Q: The target is acyl carrier protein from bacteria, and the binder is an antibody Fv with two chains, VH and VL, each numbered sequentially.

Target sequence: MIFEKLAALLAEQFSVDVDSITMDTTFEDLNADSLDIVELTMALEEEFGLEEMEDEDLSGIATVADLVRYLKSKLDD

Starting binder: VH: QVQLQQWGAGLLKPSETLSLTCAVYGVSKRIRLKYWIRQPPGKGLEWIGEILMRIITNYNPSLKSRVTISVDTSKNQFSLKLSSVTAADTAVYYCARLSVLGSQPGRFGLDIWGQGTMVTVSS VL: DIQMTQSPSSLSASVGDRVTITCRASQSIRTRLNWYQQKPGKAPKLLIYAASNLQSGVPSRFSGSGSGTDFTLTISSLQPEDFATYYCQQLNSYPRTFGQGTKLEIK

A model of the two together, with the target as the first chain:
Amino acid sequence: MIFEKLAALLAEQFSVDVDSITMDTTFEDLNADSLDIVELTMALEEEFGLEEMEDEDLSGIATVADLVRYLKSKLDD
Amino acid sequence: QVQLQQWGAGLLKPSETLSLTCAVYGVSKRIRLKYWIRQPPGKGLEWIGEILMRIITNYNPSLKSRVTISVDTSKNQFSLKLSSVTAADTAVYYCARLSVLGSQPGRFGLDIWGQGTMVTVSS
Amino acid sequence: DIQMTQSPSSLSASVGDRVTITCRASQSIRTRLNWYQQKPGKAPKLLIYAASNLQSGVPSRFSGSGSGTDFTLTISSLQPEDFATYYCQQLNSYPRTFGQGTKLEIK
């Protein structure tokens, strides 16, 4: 659910095959520019109905698994 | 309205470390992508580097070994340090925020800038 | 590094003139190009983003065009407050780079 939605957003954003995205995928693996990451955070806020994400919320996020964990924590309330 | 205000020492001796701070004021808590840019007197603009959400830094390769950009989210501030300065580092230094300005991809701009800090490195 | 070359480096013009400033990238930057205006002692001000989009609050006499490597900023009827230095900036690749600037002076 969260992983599948996240993988779809990443595949669209970075123009890669959704099947190539795993829990171990990093922003470096996607050749992400900082501008791509900014656009991704806005897409995540919209898709998952999140409040504006803050710098401290995203500390330590490096992989898809980290993002899934973060999203789970925000959605379990 | 979001505003940037910057401060730091304006006169340095060679080999010292430049240290500047930029504070974000206004109702928005969102600090996405922040830049430091400099402009030597009478010359053009040079991108020093960026920090995205405390996680990702990218620096101009010409300065990479000497530059550090950091964020203090509790104070809504970000900072520049540039070590081992020389007269070539004399410039006006600006902080700036990069914003998403449209719904379609690739629509970004530096729409908010600090007032600038003149830094002079003595000879 | 992507080099951004502006032309001309300076020009003199009269109020009411149509002014064109060009910016050329050493490699394609798609439409990831911004234009800024800077007056003496002030920070740059964003005019145009993504090659052709007018920033909020910027007068409609400013327009931008281009894609790939060749870009143009146009001021359709020059006003006294438009005498400034203009910079293009690419956001396609690291490091982010600016053109050397175009100084627009009163004739």

The structures and every effect on binding described here are computed, taken from a model's predictions of the interface and not from measurement.

Trial 1 combines VH S28T/G106I with VL R96Y. Ser28, in CDR-H1, only grazes the target's Glu52. Gly106, in CDR-H3, uses its backbone to hydrogen-bond Glu39. Arg96, in CDR-L3, forms a salt bridge with Asp33, hydrogen-bonds Ser34 and packs against Leu35. Do these changes make the binder stickier to the target?

A: No, it is predicted to be less sticky, so the starting design remains the best design so far. Tyr96 keeps only a hydrogen bond to Asp33. Ile106 packs on Glu39 and Met42, but its backbone bond is gone, and Thr28 touches nothing steadily. A likely factor is the lost positive charge beside Asp33, though the trial can't separate the three changes.

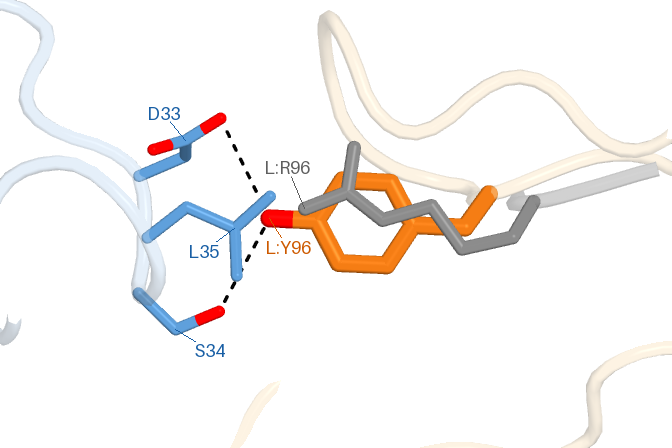
VL R96Y near target residues Asp33, Ser34 and Leu35, with the old side chain in gray, the new one in orange and the target in blue. In every panel, a dashed line is a polar contact in that particular model; the text counts only contacts that most of the models share.

Q: Trial 2 is VH R54E/I55L, in CDR-H2. Arg54 lies loosely near the target's Asp55, Glu56 and Ser59, and Ile55 brushes Ile61. Does this pair leave binding unchanged?

A: Yes, predicted binding is about the same, and the pair is not carried forward. Neither Glu54 nor Leu55 makes a steady contact. The old side chains had little hold to lose, which probably explains the small effect.

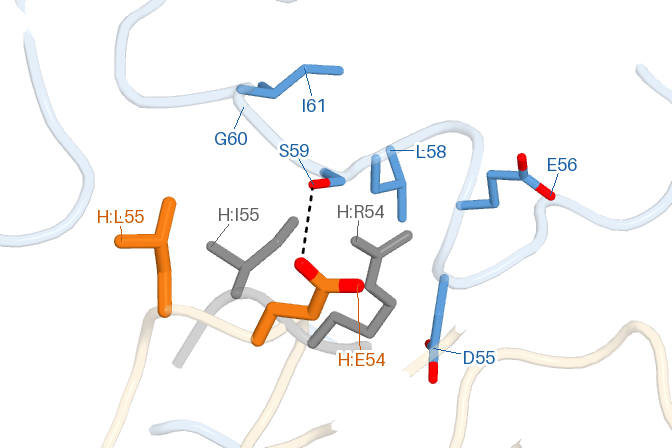
VH R54E/I55L beside target residues Asp55, Glu56, Leu58, Ser59, Gly60 and Ile61.

Q: Trial 3 joins VH G106N to VL Y94R. Gly106 still has its backbone bond to Glu39. Tyr94, in CDR-L3, packs on Asp33, and its side chain hydrogen-bonds both the backbone and the side chain of Ser34. Does the combination reduce how well the binder holds onto the target?

A: Yes, the modelled hold is reduced, and the best design so far stays as it was. Asn106 keeps the backbone bond. Arg94 gains a salt bridge with Asp33 but loses both bonds to Ser34. The whole pose also shifts, and VH Leu52 and Met53 lose their packing on Ser34 and Leu58. One new charge pair may not repay the loss of a well-fitted aromatic residue, but the shift makes any single cause uncertain.

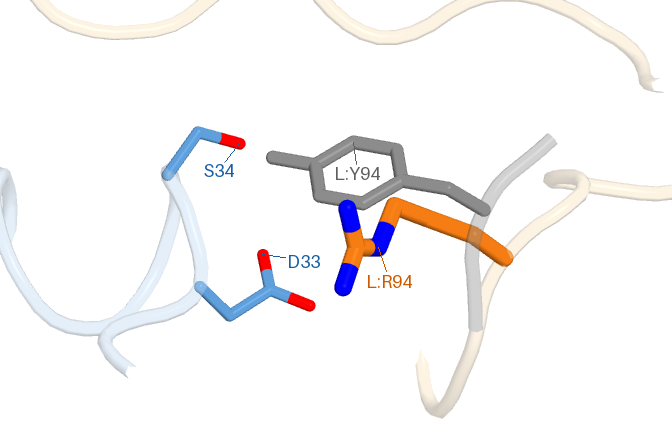
VL Y94R at target residues Asp33 and Ser34.

Q: Trial 4 is VH I31V/I56W/F108Y. Ile31, in CDR-H1, barely reaches Asp55. Ile56, in CDR-H2, packs on Phe27. Phe108, in CDR-H3, packs on Leu35, Val38 and Glu39. Is the binder any stickier with all three?

A: No, the prediction is about equally sticky, and none of the three is kept. Trp56 still packs on Phe27. Tyr108 stays on Leu35 and Glu39 and adds a hydrogen bond to Glu39, but leaves Val38. Val31 has no steady contact. Tyrosine keeps the aromatic ring, which may be why position 108 accepts it.

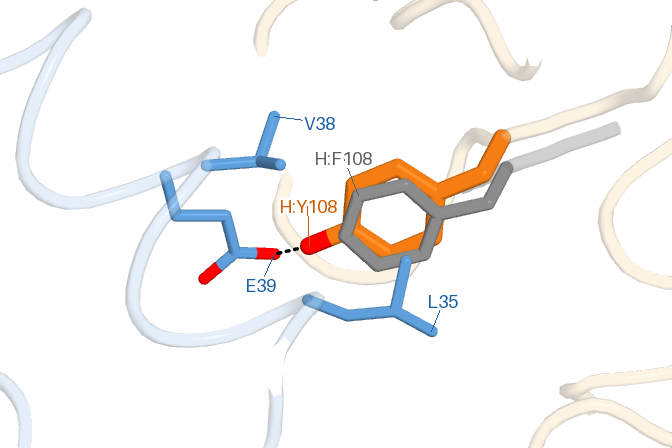
VH F108Y against target residues Leu35, Val38 and Glu39.

Q: Trial 5 pairs VH L33Q with VL R96K. Leu33, in CDR-H1, packs on Ser34, and Arg96 has the Asp33, Ser34 and Leu35 contacts already described. Does binding stay unchanged?

A: No, predicted binding goes down, and the best design so far is untouched. The model gives no reliable placement for this variant, so its new contacts can't be read. Gln33 puts a polar group where a greasy one sat, a plausible cost, but Lys96 came with it and could share the blame.

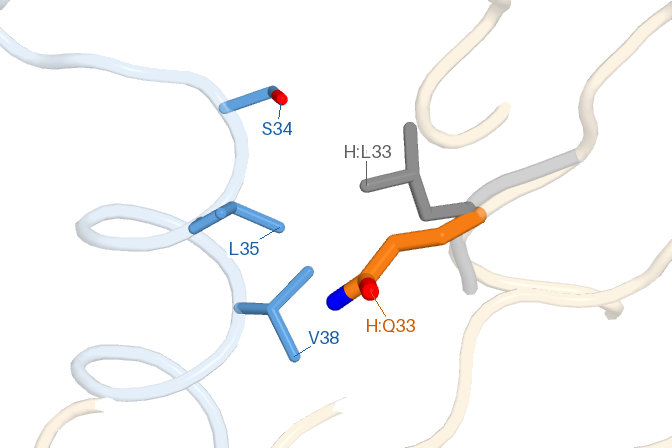
VH L33Q, laid onto the earlier design's pose, near target residues Ser34, Leu35 and Val38.

Q: Trial 6 is VH K29P/V100P/S103R. Lys29, in CDR-H1, lightly touches Glu52 and Glu54. Val100, in CDR-H3, packs on Met42, while Ser103, in the same loop, has no steady contact. Do these three reduce the hold on the target?

A: No, the hold is predicted to become firmer, and all three changes are carried forward. Pro100 packs on Val38 as well as Met42. Arg103 reaches Met42 only lightly, and Pro29 stays near Glu52, Met53 and Glu54. Proline stiffens a loop, which may help here, but no single change can claim the gain.

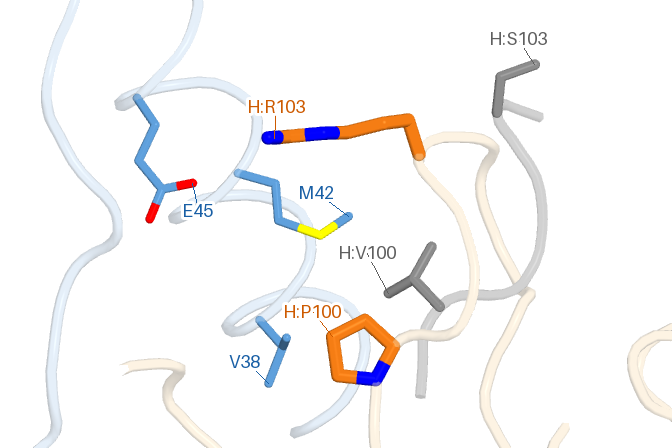
VH V100P/S103R near target residues Val38, Met42 and Glu45.

Q: Trial 7 builds on that design with VH R30K/P105G/F108L. Arg30, in CDR-H1, bridges to Glu45 and packs on Glu52. Pro105, in CDR-H3, skims Glu39, and Phe108 packs on Leu35, Val38 and Glu39. Is this version stickier?

A: No, it is expected to be less sticky, and the trial 6 design stays in place. Lys30 bridges to Glu52 instead of Glu45. Gly105 still skims Glu39. Leu108 keeps only Leu35, so the loss of a broad aromatic side chain is one likely contributor among the three changes.

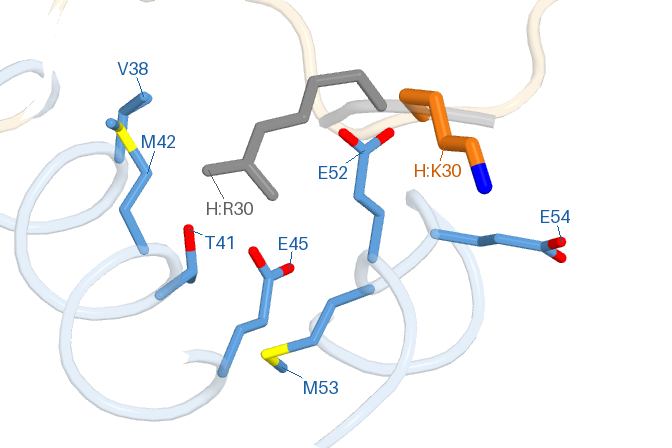
VH R30K among target residues Val38, Thr41, Met42, Glu45, Glu52, Met53 and Glu54.

Q: Trial 8 is VH R54E/I56L, both in CDR-H2. In the best design so far, Arg54 packs on Ser59 and hydrogen-bonds it, while Ile56 lies loosely by Phe27 and Ile37. Does the pair leave binding as it was?

A: No, predicted binding goes up, and both changes are carried forward. Leu56 now packs on Ser34 and Ile37, which suits a greasy side chain. Glu54 only skims Ser59 and Gly60, so the contacts point to Leu56 more than Glu54, without proving it.

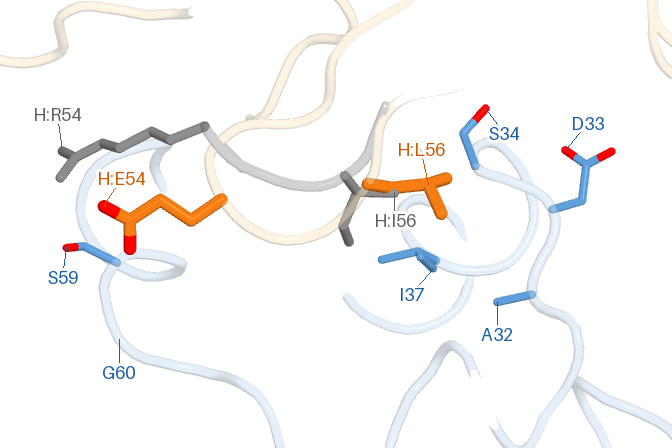
VH R54E/I56L, with the old binder laid onto the new pose, near target residues Ala32, Asp33, Ser34, Ile37, Ser59 and Gly60.

Q: Trial 9 takes VH R32K with VL Y94F. Arg32, in CDR-H1, hydrogen-bonds Asp55 through its backbone. Tyr94 still packs on Asp33 and bonds to Ser34 twice. Does the binder hold on less well?

A: No, the modelled hold is essentially unaffected, and the best design so far does not change. Lys32 keeps the backbone bond. Phe94 keeps its packing on Asp33 but loses both bonds to Ser34. The ring may therefore matter more at position 94 than the hydroxyl, unless Lys32 hides a small cost.

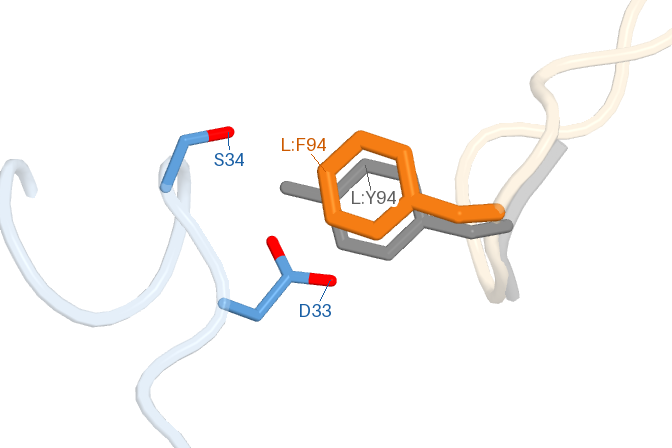
VL Y94F at target residues Asp33 and Ser34.

Q: Trial 10 is VH P29V/P105A. Pro29 now packs on Glu54, with a hydrogen bond between the two backbones, and Pro105 skims Glu39. Is the binder stickier with these?

A: No, it is predicted to be far less sticky, and both prolines stay. Val29 has no steady contact with the target, while Ala105 skims Glu39 just as before. Neighbouring Arg30 also loses its contacts with Glu52. Losing proline's stiffness may loosen this part of CDR-H1, though P105A can't be cleared of blame.

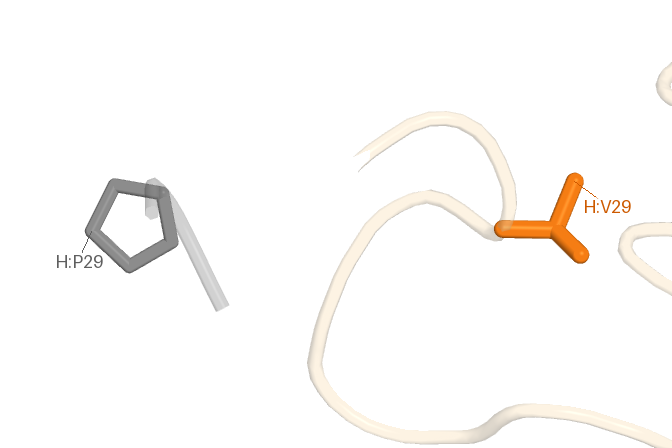
VH P29V, with the old binder laid onto the new pose and no target residue close enough to be drawn.

Q: Trial 11 is VH P29R/I31V/L98F. Pro29 has the Glu54 contacts just described. Ile31 packs on Thr41, Met53, Glu54 and Leu58, and its backbone bonds to that of Met53. Leu98, in CDR-H3, sits lightly against Leu35. Does binding stay the same?

A: No, predicted binding goes down, and nothing is carried forward. Arg29 only grazes Glu52, Met53 and Glu54. Val31 keeps most of its contacts but loses Thr41, and Phe98 packs more fully on Leu35. The added charge at position 29 has acidic neighbours yet forms no salt bridge, so it may offer little in return for the proline.

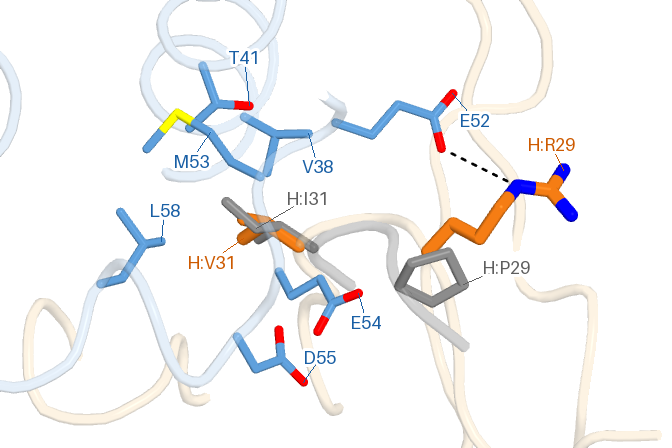
VH P29R/I31V near target residues Val38, Thr41, Glu52, Met53, Glu54, Asp55 and Leu58.

Q: Trial 12 joins VH P100I/R103L to VL Y94R. Pro100 packs on Val38 and Met42. Arg103 now bridges to Glu45, packs on Met42 and hydrogen-bonds that residue's backbone. Tyr94 is unchanged from before. Does this trio weaken the hold?

A: Yes, the hold is predicted to be much reduced, and the best design so far stands. Ile100 keeps both contacts, but Leu103 only brushes Met42 and can't replace the salt bridge. Arg94 bridges to Asp33 while losing its bonds to Ser34. The lost charge at position 103 is a reasonable suspect, but the three changes are not separated.

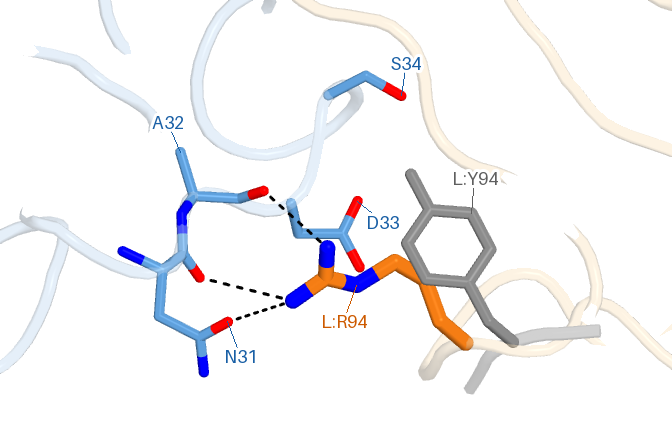
VL Y94R near target residues Asn31, Ala32, Asp33 and Ser34.

Q: Trial 13 is VH P100G/G102T, in CDR-H3. Pro100 packs on Val38 and Met42, and Gly102 just reaches Met42. Do these changes make the binder stickier?

A: No, less sticky by the model's reckoning, and both original residues stay. Gly100 only skims Met42 and no longer touches Val38, while Thr102 reaches no further than Gly102 did. Glycine offers no side chain to pack and makes the loop more flexible, a likely part of the loss.

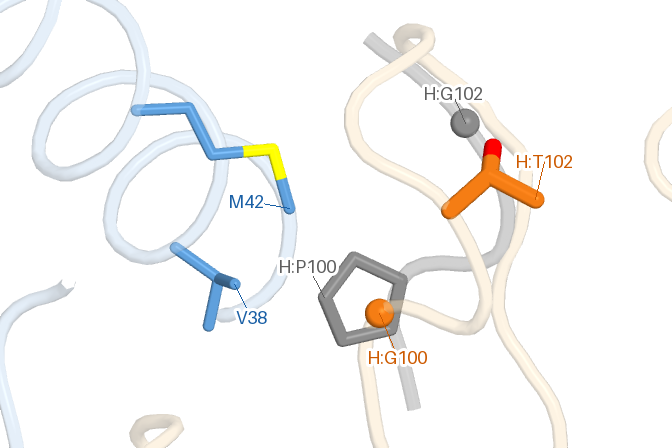
VH P100G/G102T at target residues Val38 and Met42.

Q: Trial 14 is VH P100F/R103Y. Pro100 has the same two packing partners, and Arg103 its bridge to Glu45 and its contacts with Met42. Is binding unchanged?

A: No, it is expected to go down, and the best design so far remains. Phe100 still packs on Val38 and Met42, but Tyr103 has no steady contact. The neutral tyrosine can't form arginine's salt bridge with Glu45, which fits the result, though Phe100 may contribute.

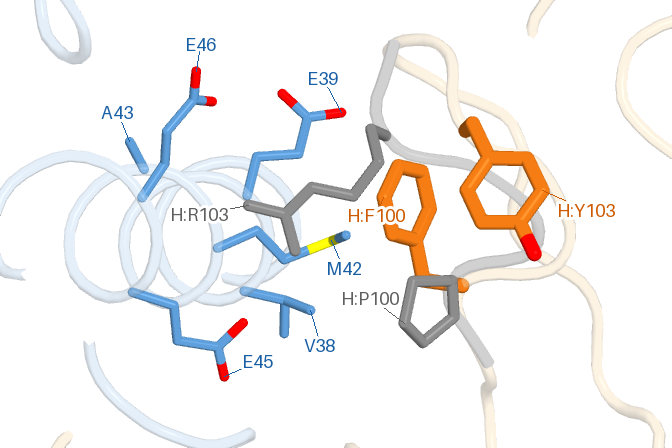
VH P100F/R103Y near target residues Val38, Glu39, Met42, Ala43, Glu45 and Glu46.

Q: Trial 15 is VH L33V/M53G. Leu33 packs on Ser34 and Val38, and Met53, in CDR-H2, packs on Asp55 and Leu58. Does trimming both side chains reduce the hold?

A: No, the hold is predicted to become firmer, and both changes are carried forward. Val33 still packs on Ser34, while Gly53 barely meets Asp55. Around them, Arg30 gains a hydrogen bond to Thr41 and Leu52 packs on Ser34, but other contacts disappear. The contacts don't clearly explain the gain; smaller side chains may let the neighbours settle better.

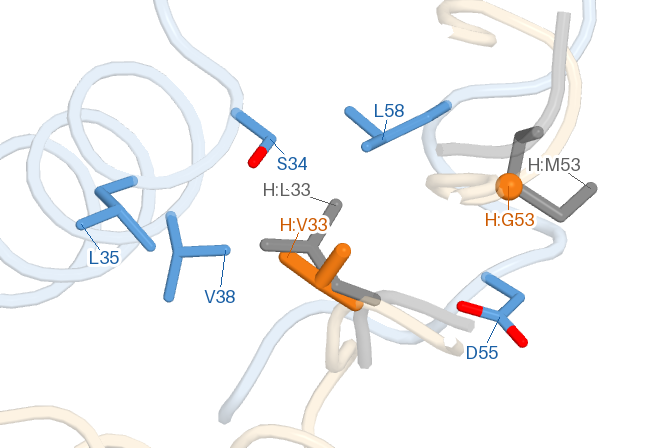
VH L33V/M53G near target residues Ser34, Leu35, Val38, Asp55 and Leu58.

Q: Trial 16 pairs VH F108I with VL Y94Q. Phe108 packs on Leu35, Val38 and Glu39, and Tyr94 has its Asp33 packing and its two bonds to Ser34. Is this any stickier?

A: No, it is predicted to be less sticky, and neither change is kept. Ile108 packs on Leu35 and Met42 but leaves Val38 and Glu39. Gln94 keeps only a hydrogen bond to Asp33. Both positions lose an aromatic ring, which probably matters, though the trial can't say which loss costs more.

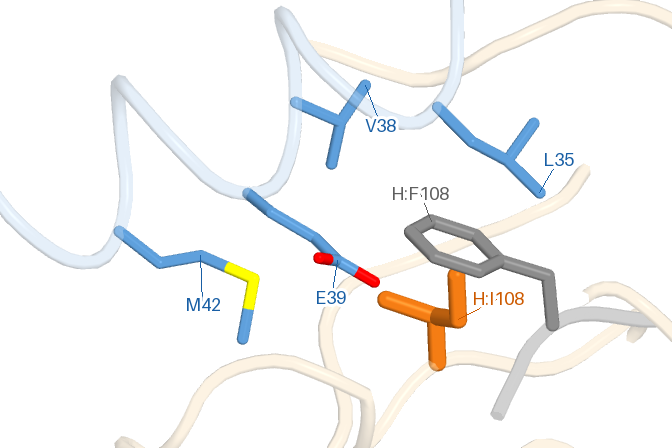
VH F108I near target residues Leu35, Val38, Glu39 and Met42.

Q: Which design is the overall best, and how does it compare with the start?

A: It is the trial 15 design, predicted to bind far better than the starting one. It carries VH K29P/L33V/M53G/R54E/I56L/V100P/S103R, and its VL is unchanged.

Final binder: VH: QVQLQQWGAGLLKPSETLSLTCAVYGVSPRIRVKYWIRQPPGKGLEWIGEILGEILTNYNPSLKSRVTISVDTSKNQFSLKLSSVTAADTAVYYCARLSPLGRQPGRFGLDIWGQGTMVTVSS VL: DIQMTQSPSSLSASVGDRVTITCRASQSIRTRLNWYQQKPGKAPKLLIYAASNLQSGVPSRFSGSGSGTDFTLTISSLQPEDFATYYCQQLNSYPRTFGQGTKLEIK

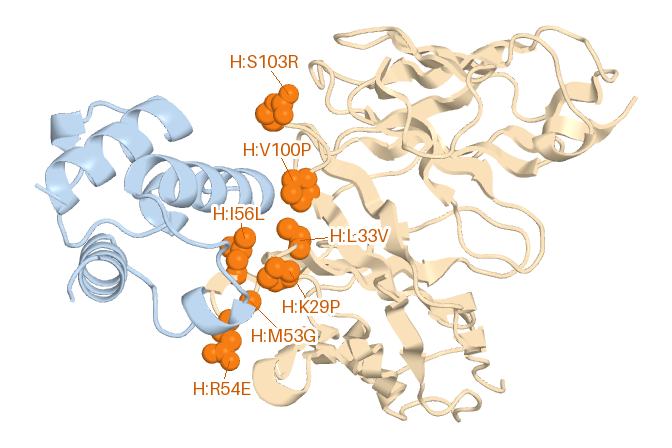
The whole final complex, with the target in pale blue, the binder in pale orange and the side chains that differ from the start as orange spheres.

Q: What does this target want from a binder?

A: The predictions favor greasy and aromatic side chains over the patch around Leu35, Ile37, Val38 and Met42, ringed by positive charges that meet the target's acids.

In VH CDR-H3, position 108 wants an aromatic residue: tyrosine is tolerated, while leucine and isoleucine appear only in losing combinations. Position 100 favors proline. Isoleucine and phenylalanine keep its contacts and still sit in weaker designs, so packing alone may not be enough. Arginine suits position 103, near Glu45, and glycine is the safe choice at 106, where its backbone bonds to Glu39.

In CDR-H1, proline looks best at 29 and arginine at 30, where it pairs with Glu45. Position 33 takes a modest greasy residue; glutamine there came with a loss. In CDR-H2, leucine at 56 and glycine at 53 each arrived in a winning pair, so their separate worth is unproven.

In VL CDR-L3, Arg96 answers Asp33, and neither tyrosine nor lysine replaced it successfully. Position 94 wants a ring: phenylalanine holds up, while arginine and glutamine appear only in weaker designs.

What to avoid, then, is giving up the ring at VH 108 or VL 94, the proline at VH 29 or 100, or the arginine at VH 103 or VL 96. Nor does adding positive charge near an acid guarantee a gain, as arginine at VL 94 suggests. Most of these changes were tried in company, so each lesson is a leaning, not a proof.